Side-chain recognition between a minibinder and an ester cyclase

The target, an ester cyclase from a Chloroflexota bacterium: MSHHDNNLVVEKFYAEWKKGNWQGLGALLADNVVDHNPVPNQKPGKQGMIDGLKEFLQAFPDMQISGALMVCEGDKVFDHGVARATHKGTLTGIPASNRPVEFTYTDMYRIENGKIAEVWHVEDFVTVLQQIGAMPAASGAQPPASQPSTPTGRADKGRSQPGAPS

The starting 83-residue minibinder: GRPSPAAVRRQRRVIARAYDRLIRRIIQNIFSVKPAVAGIEDPALRRRLRRILVAEARRQLRIARELGDDPELIREIEAFLRQ

This is the structural model for those sequences.
Amino acid sequence: MSHHDNNLVVEKFYAEWKKGNWQGLGALLADNVVDHNPVPNQKPGKQGMIDGLKEFLQAFPDMQISGALMVCEGDKVFDHGVARATHKGTLTGIPASNRPVEFTYTDMYRIENGKIAEVWHVEDFVTVLQQIGAMPAASGAQPPASQPSTPTGRADKGRSQPGAPS
Amino acid sequence: GRPSPAAVRRQRRVIARAYDRLIRRIIQNIFSVKPAVAGIEDPALRRRLRRILVAEARRQLRIARELGDDPELIREIEAFLRQ
Repeated sequence: MSHHDNNLVVEKFYAEWKKGNWQGLGALLADNVVDHNPVPNQKPGKQGMIDGLKEFLQAFPDMQISGALMVCEGDKVFDHGVARATHKGTLTGIPASNRPVEFTYTDMYRIENGKIAEVWHVEDFVTVLQQIGAMPAASGAQPPASQPSTPTGRADKGRSQPGAPS
Repeated sequence: GRPSPAAVRRQRRVIARAYDRLIRRIIQNIFSVKPAVAGIEDPALRRRLRRILVAEARRQLRIARELGDDPELIREIEAFLRQ
């Protein structure tokens, strides 16, 4: 599969998520899509993925991506970057804290016949939960970003544009 | 009231188990990506993506050592990092 075409599928997927266009997003997923890293209580299959993406968008409607590294080889698309948002909606039962979040993500997609057939996604939820006050900070609560530790949200991808690294 | 020493220890164990569960999920996600990264033909790309996964795993290892209470999780992460 063409490297260029596979990137476009993932970029469209992110754009549809950001818009909340669940029909358009669902059309980019294979009917038998596999999510290798489902959130707790996620229903199987395409609808479970869409439900999780809805929750993520309502929790973080202002999400912006920076530092994205998007690369393709064969039928795989990789995307790694830093997501920044404000925790404005319920996330896994945790009410909106209105705190800023900043977390790294790493996602991989297998593309088949112009659709996403498999997804792997890694998000730093520990950092999110610390940032929003749902978990105590580590004693090294001096890490980063010059220090406000704010917990980060779960990210399945449908982010706005890559082009910013982690 | 004020928490007793036993209640404090119990709460700390609850928090540690919550950290262990979250970290284990992150680490399992990282491990699930590993075969796909190993299959990348371009060696420079393969190395770059592996470094990203290693950095994420190292961060989780630090948190697991400091806040968790699951030695097996620590050994699993350490074994991954030795690859």

Two binder helices and their connecting loop lay across the target's strands, which presented L69, V71, F78, T104, T106, M108, W120 and V122. Beyond these came the target's acidic D124, a helix bearing V126, L129 and Q130, and a loop containing M135 and P136. Target N37 and E73 offered further polar contacts.

All structures and outcomes described here came from computation, and none was checked by experiment. Each step mutated the template, meaning the best binder up to that point, and was compared with it.

1. L22→V was predicted to bind more tightly. In the first helix, leucine had packed against target V126, L129 and M135. Valine kept V126 and L129 but exchanged M135 for F125, suggesting that a shorter side chain fitted more comfortably against the target helix. The variant became the template.

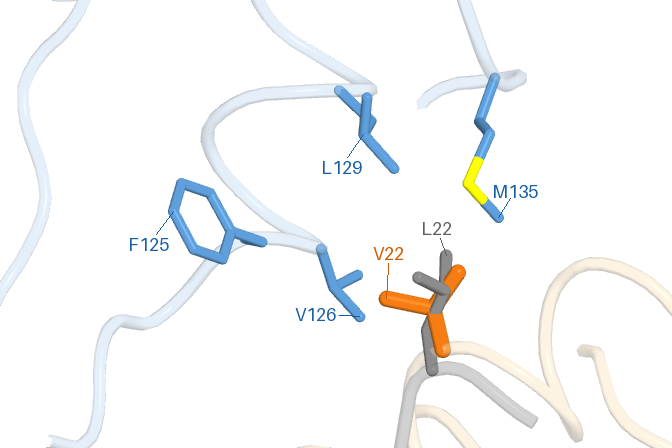
L22→V beside target F125, V126, L129 and M135, with the old side chain gray, the new one orange and the target's residues blue. Only one of the repeated predictions is pictured each time, with dashes for its possible hydrogen bonds; the text follows the consensus of the predictions, so the two can differ.

2. V37→I with E56→Q ranked higher, and both were retained. Binder I37 only grazed target F78 and M108. In the second helix, E56 had hydrogen-bonded to target T104 while lying near the like charge of D124. The neutral Q56 bonded to target T106 instead, and binder R59 gained a hydrogen bond to target T127. Relief of repulsion was a plausible cause, although neither mutation was tested alone.

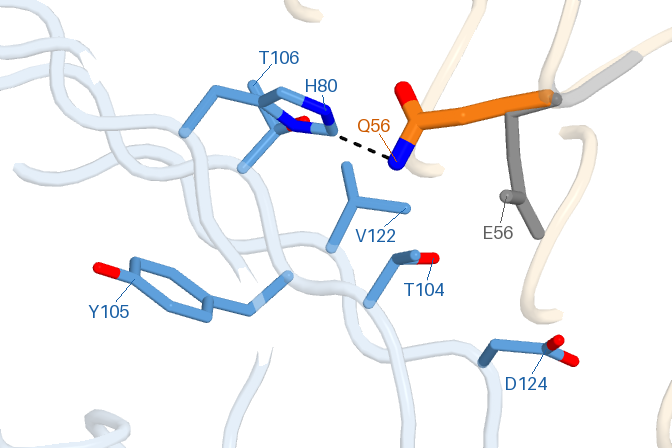
E56→Q near target T104, T106 and D124.

3. S32→F was predicted to be strongly deleterious, and no reliable binding arrangement emerged. This first-helix serine had hydrogen-bonded to target N37 and, through its backbone, to W120. Phenylalanine lacks the hydroxyl and was probably too bulky for so close an approach.

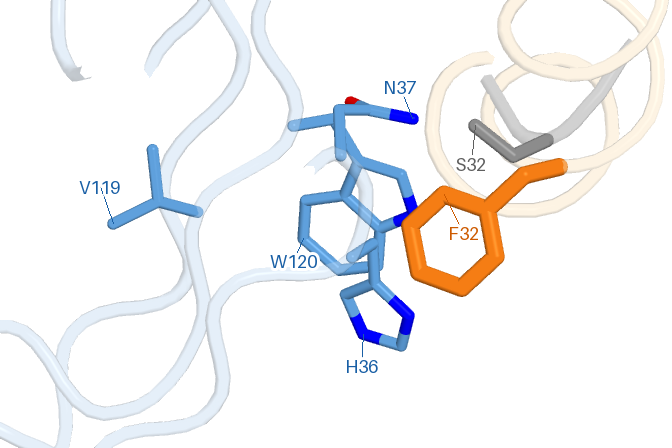
S32→F, laid onto the template's pose, near target N37 and W120.

4. Y19→A with Q56→M was predicted to bind more weakly. From the first helix, Y19 had packed against target V126, Q130 and M135 and hydrogen-bonded to Q130 and the P136 backbone. Alanine kept only the M135 contact. M56 gave up the hydrogen bond to target T106 and rested against V122. Either loss could have contributed, and the template was unchanged.

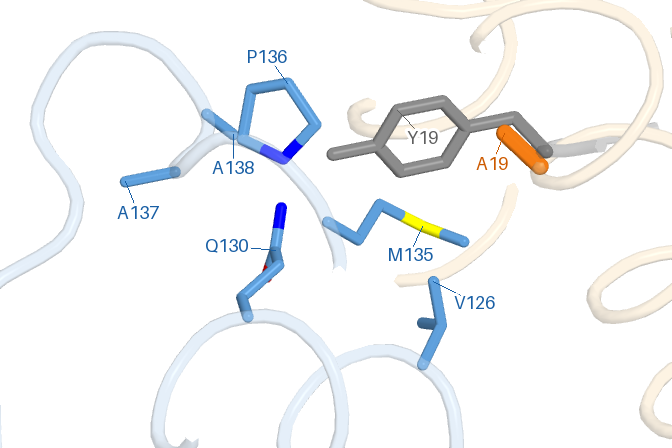
Y19→A near target V126, Q130, M135 and P136.

5. Y19→R with Q56→E ranked far lower, and the binder could not be placed with confidence. Arginine substituted a flexible, charged chain for the ring that had lain on target V126 and M135. Glutamate restored an acid at the position near target D124. Both were plausible liabilities, but their shares could not be separated.

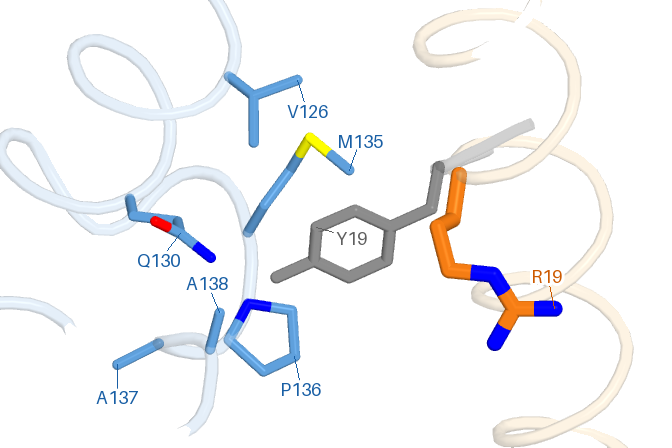
Y19→R, laid onto the template's pose, near target V126, Q130 and M135.

6. With A36→S and I40→V, the modelled interface deteriorated. Late in the first helix, A36 had touched target M108 and W120, whereas serine kept only M108. In the loop, V40 met target E73 as isoleucine had, while binder I52 lost contact with target F78. A hydroxyl may have suited this nonpolar patch poorly, though the shorter loop residue could also have mattered.

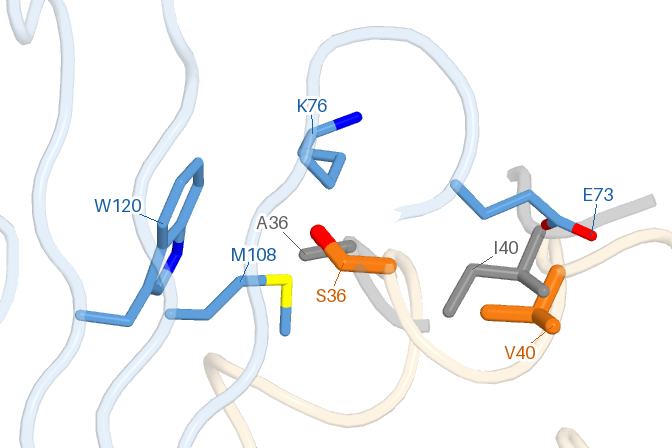
A36→S and I40→V with target E73, M108 and W120.

7. R59→N was predicted to destabilize the complex. From the second helix, arginine had formed a salt bridge with target D124 and a hydrogen bond with T127. Asparagine barely reached D124, so the position apparently benefited from length and positive charge.

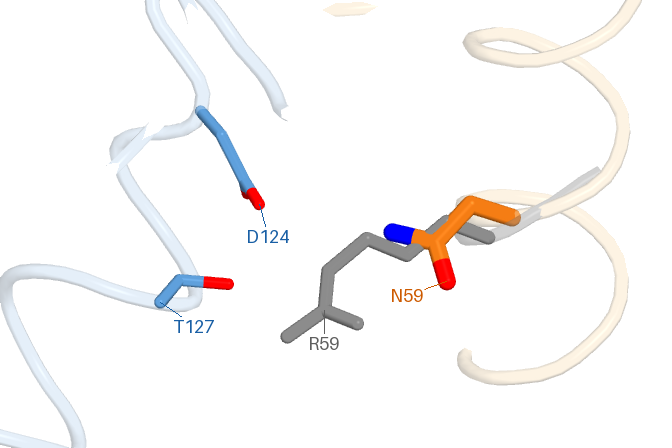
R59→N beside target D124 and T127.

8. V22→E with R48→Y was predicted to be beneficial, and the pair entered the template. E22 kept contact with target L129 but left V126, while Y48, in the second helix, packed on target L69 as arginine had. Binder Q56 moved its hydrogen bond from target T106 to T104 and came against D124. These contacts did not clearly explain the gain, but position 22 evidently tolerated a polar residue.

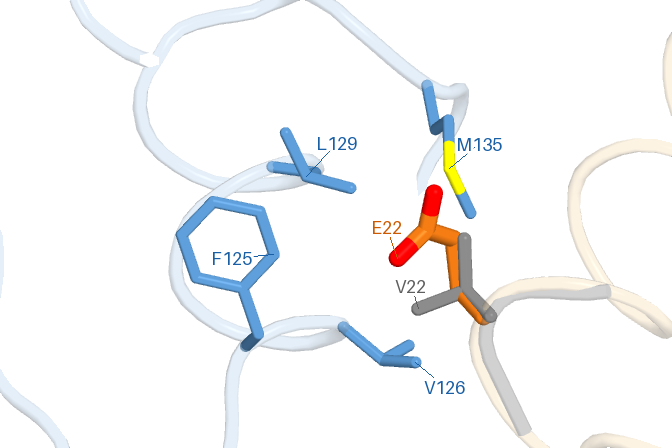
V22→E beside target F125, V126, L129 and M135.

9. Y19→E was predicted to bind much more weakly. Glutamate touched only target M135, losing tyrosine's packing on V126, Q130 and P136 and its hydrogen bonds to Q130 and the P136 backbone. Binder L67 also parted from target A138. This single mutation isolated the importance of Y19, whose ring and hydroxyl seemed to serve a partly nonpolar, partly polar surface.

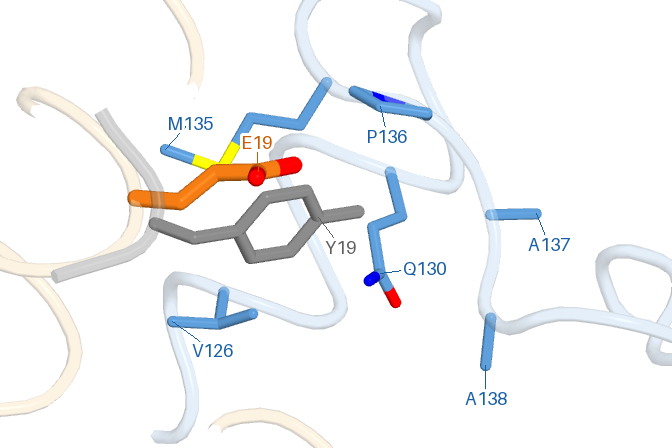
Y19→E near target V126, Q130, M135 and P136.

10. I63→F ranked far lower. In the second helix, isoleucine had lightly touched target V126. The variant bound in a different pose in the model, with F63 against target W120 and V122. The ring may have been hard to accommodate in the original arrangement.

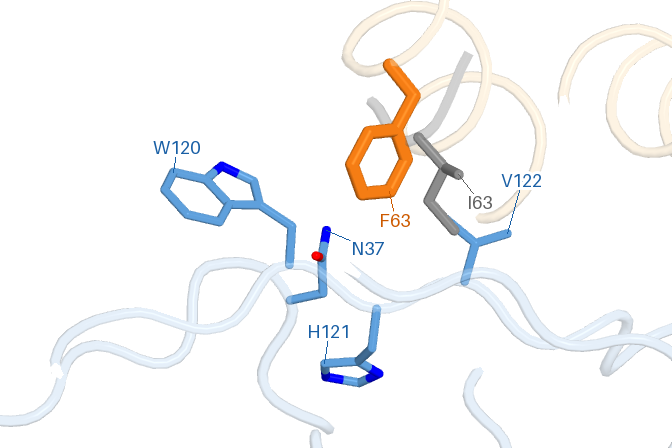
I63→F near target W120 and V122, with the old binder laid onto the new pose.

11. I37→F with I63→V was predicted to destabilize the complex severely. Binder I37 had no persistent partner in this template, and phenylalanine reached target M108. V63 still skimmed target V126, while binder E66 lost its packing on target S139. These modest changes did not account for so large a decline, and neither mutation could be singled out.

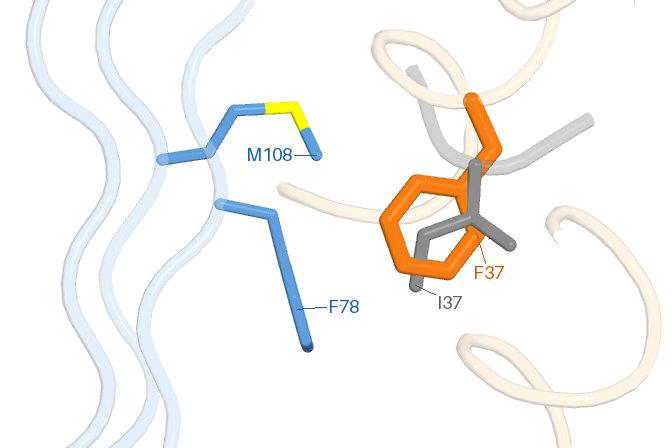
I37→F near target F78 and M108.

12. With I26→Q and P35→Y, both in the first helix, the modelled interface deteriorated sharply. I26 had packed on target D124 and V126. Glutamine left V126 and hydrogen-bonded to target T104, while neither residue at 35 made lasting contact. The binder shifted, breaking its hydrogen bonds from S32 to target W120 and from Q56 to target T104. Loss of nonpolar packing or a change in helix shape without proline could have been responsible.

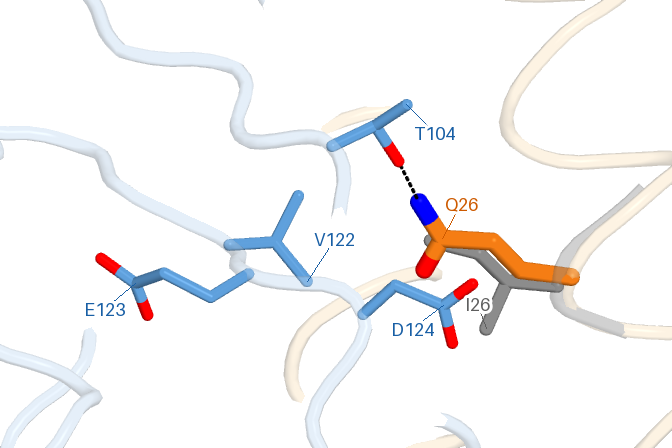
I26→Q near target T104 and D124, with the old binder laid onto the new pose.

13. A18→S with R59→N was predicted to be highly deleterious. The binder took up another pose, in which first-helix position 18, formerly just touching target M135, grazed L69 and H80. N59 abandoned arginine's partners, target D124 and T127, to pack on H36, W120 and V122 and bond to the H121 backbone. Step 7 suggested that losing arginine contributed, but the serine's role remained uncertain.

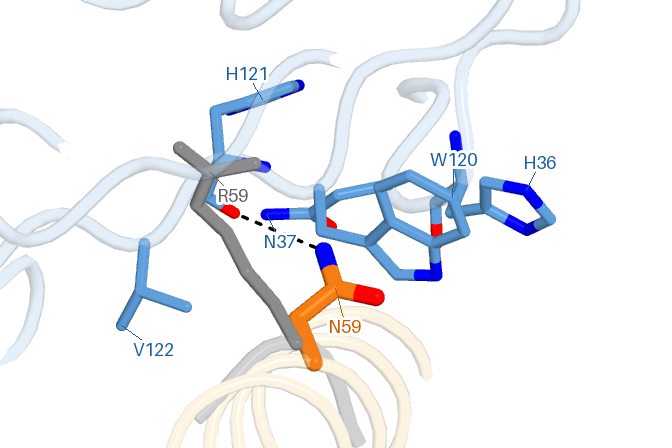
R59→N near target H36, W120, H121 and V122, with the old binder laid onto the new pose.

14. L45→I with L49→Y, both in the second helix, ranked lower. Position 45 stayed on target V71. Where L49 had packed on target F78, tyrosine added H80 and T106 and hydrogen-bonded to the L69 and F78 backbones. However, binder E41 now lay close to the like-charged target E73. That repulsion, or the cost of burying a hydroxyl, may have outweighed the added contacts, and the effect of I45 was unresolved.

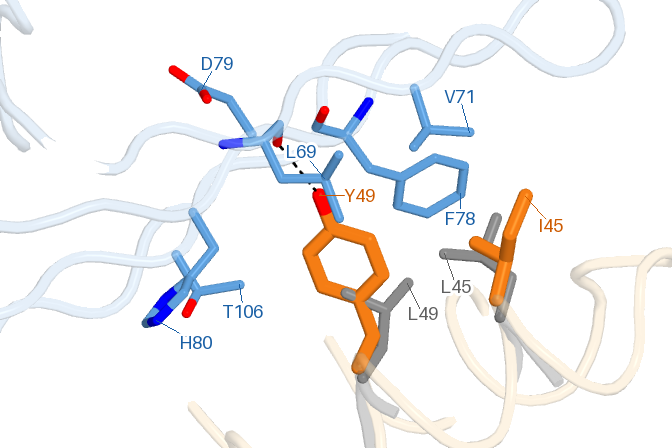
L49→Y and L45→I near target L69, V71, F78, H80 and T106.

15. N29→D with E41→P was predicted to bind far more weakly. In the first helix, D29 preserved asparagine's hydrogen bond to target N37 but brought a charge against the nonpolar V122. In the loop, P41 touched target E73 without the former backbone hydrogen bond, and binder Q56 lost its bond to target T104. Proline's lack of an amide hydrogen and the new charge were both possible causes.

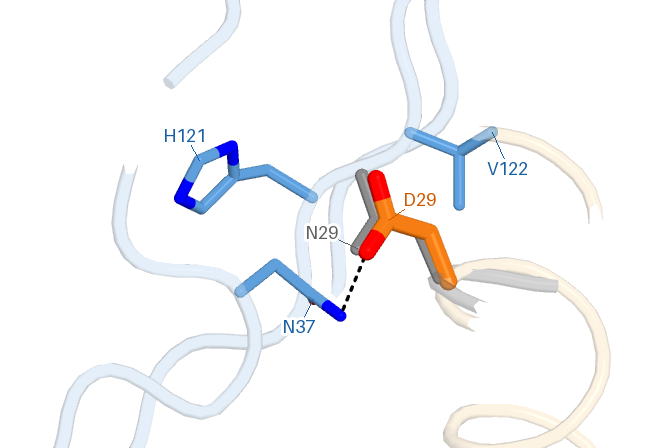
N29→D near target N37, H121 and V122.

16. With R21→P and Y48→R, the modelled interface improved, and this variant became the template. Neither residue at first-helix position 21 held a target contact. The restored R48 kept target L69 and added packing and a hydrogen bond with T152. The binder shifted so that A18 replaced Y19 against target P136, and Q56 bonded to target T106 again. Arginine's reach may have helped, as may a reshaping of the helix by proline.

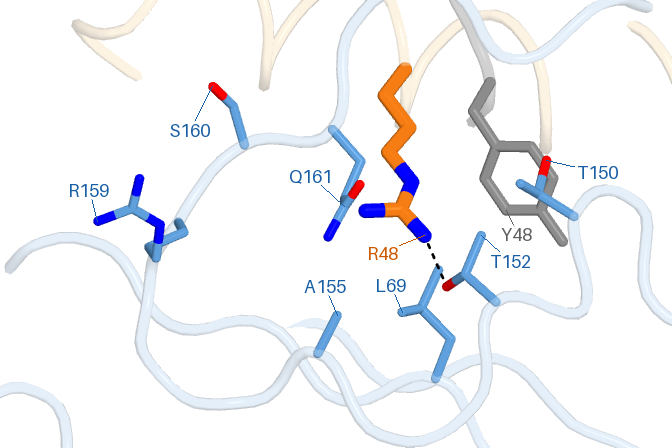
Y48→R near target L69 and T152.

17. L49→F was predicted to be roughly neutral and was not adopted. The ring extended leucine's contact with target F78 to L69, V71 and T106. Meanwhile, binder A36, I52 and Q56 lost their respective contacts with target W120, F78 and T106, and binder E41 approached the acidic target E73. Local gains appeared to be offset elsewhere.

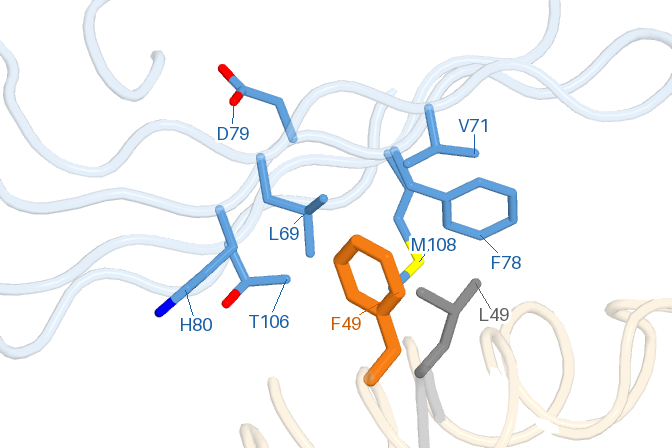
L49→F near target L69, V71, F78 and T106.

The best design came from step 16 and carried R21→P, L22→E, V37→I and E56→Q relative to the start. It ranked far higher than the starting binder, and its interface was predicted with confidence.

Its sequence: GRPSPAAVRRQRRVIARAYDPEIRRIIQNIFSVKPAIAGIEDPALRRRLRRILVAQARRQLRIARELGDDPELIREIEAFLRQ

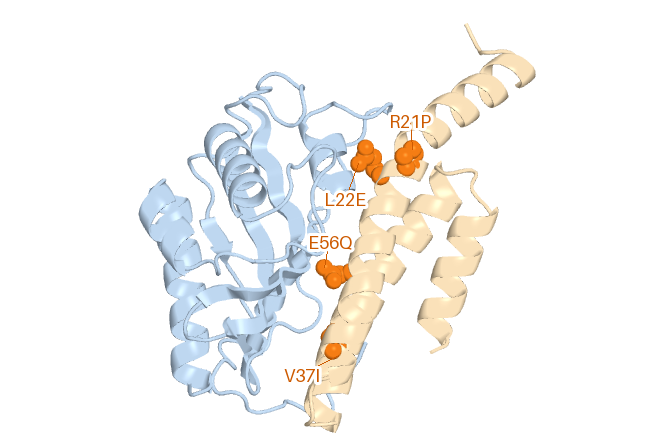
The final complex, with the target pale blue, the binder pale orange and the side chains that differ from the start as orange spheres.

For this target, the predictions favored a binder with tyrosine at 19 against target V126, Q130 and M135, a small hydrogen-bonding residue at 32 beside target N37 and W120, and a long, positive side chain at 59 for target D124. Single mutations supported these choices, along with isoleucine over phenylalanine at 63. Paired mutations gave less certain support for neutral amides at 29 and 56, nonpolar residues at 26 and 36, and a backbone at 41 able to bond to target E73. Position 22 accepted valine or glutamate, and 49 accepted leucine or phenylalanine over target F78. The models argued against rings at 32 and 63, an acid near target D124, and the assumption that added contacts alone would improve a design.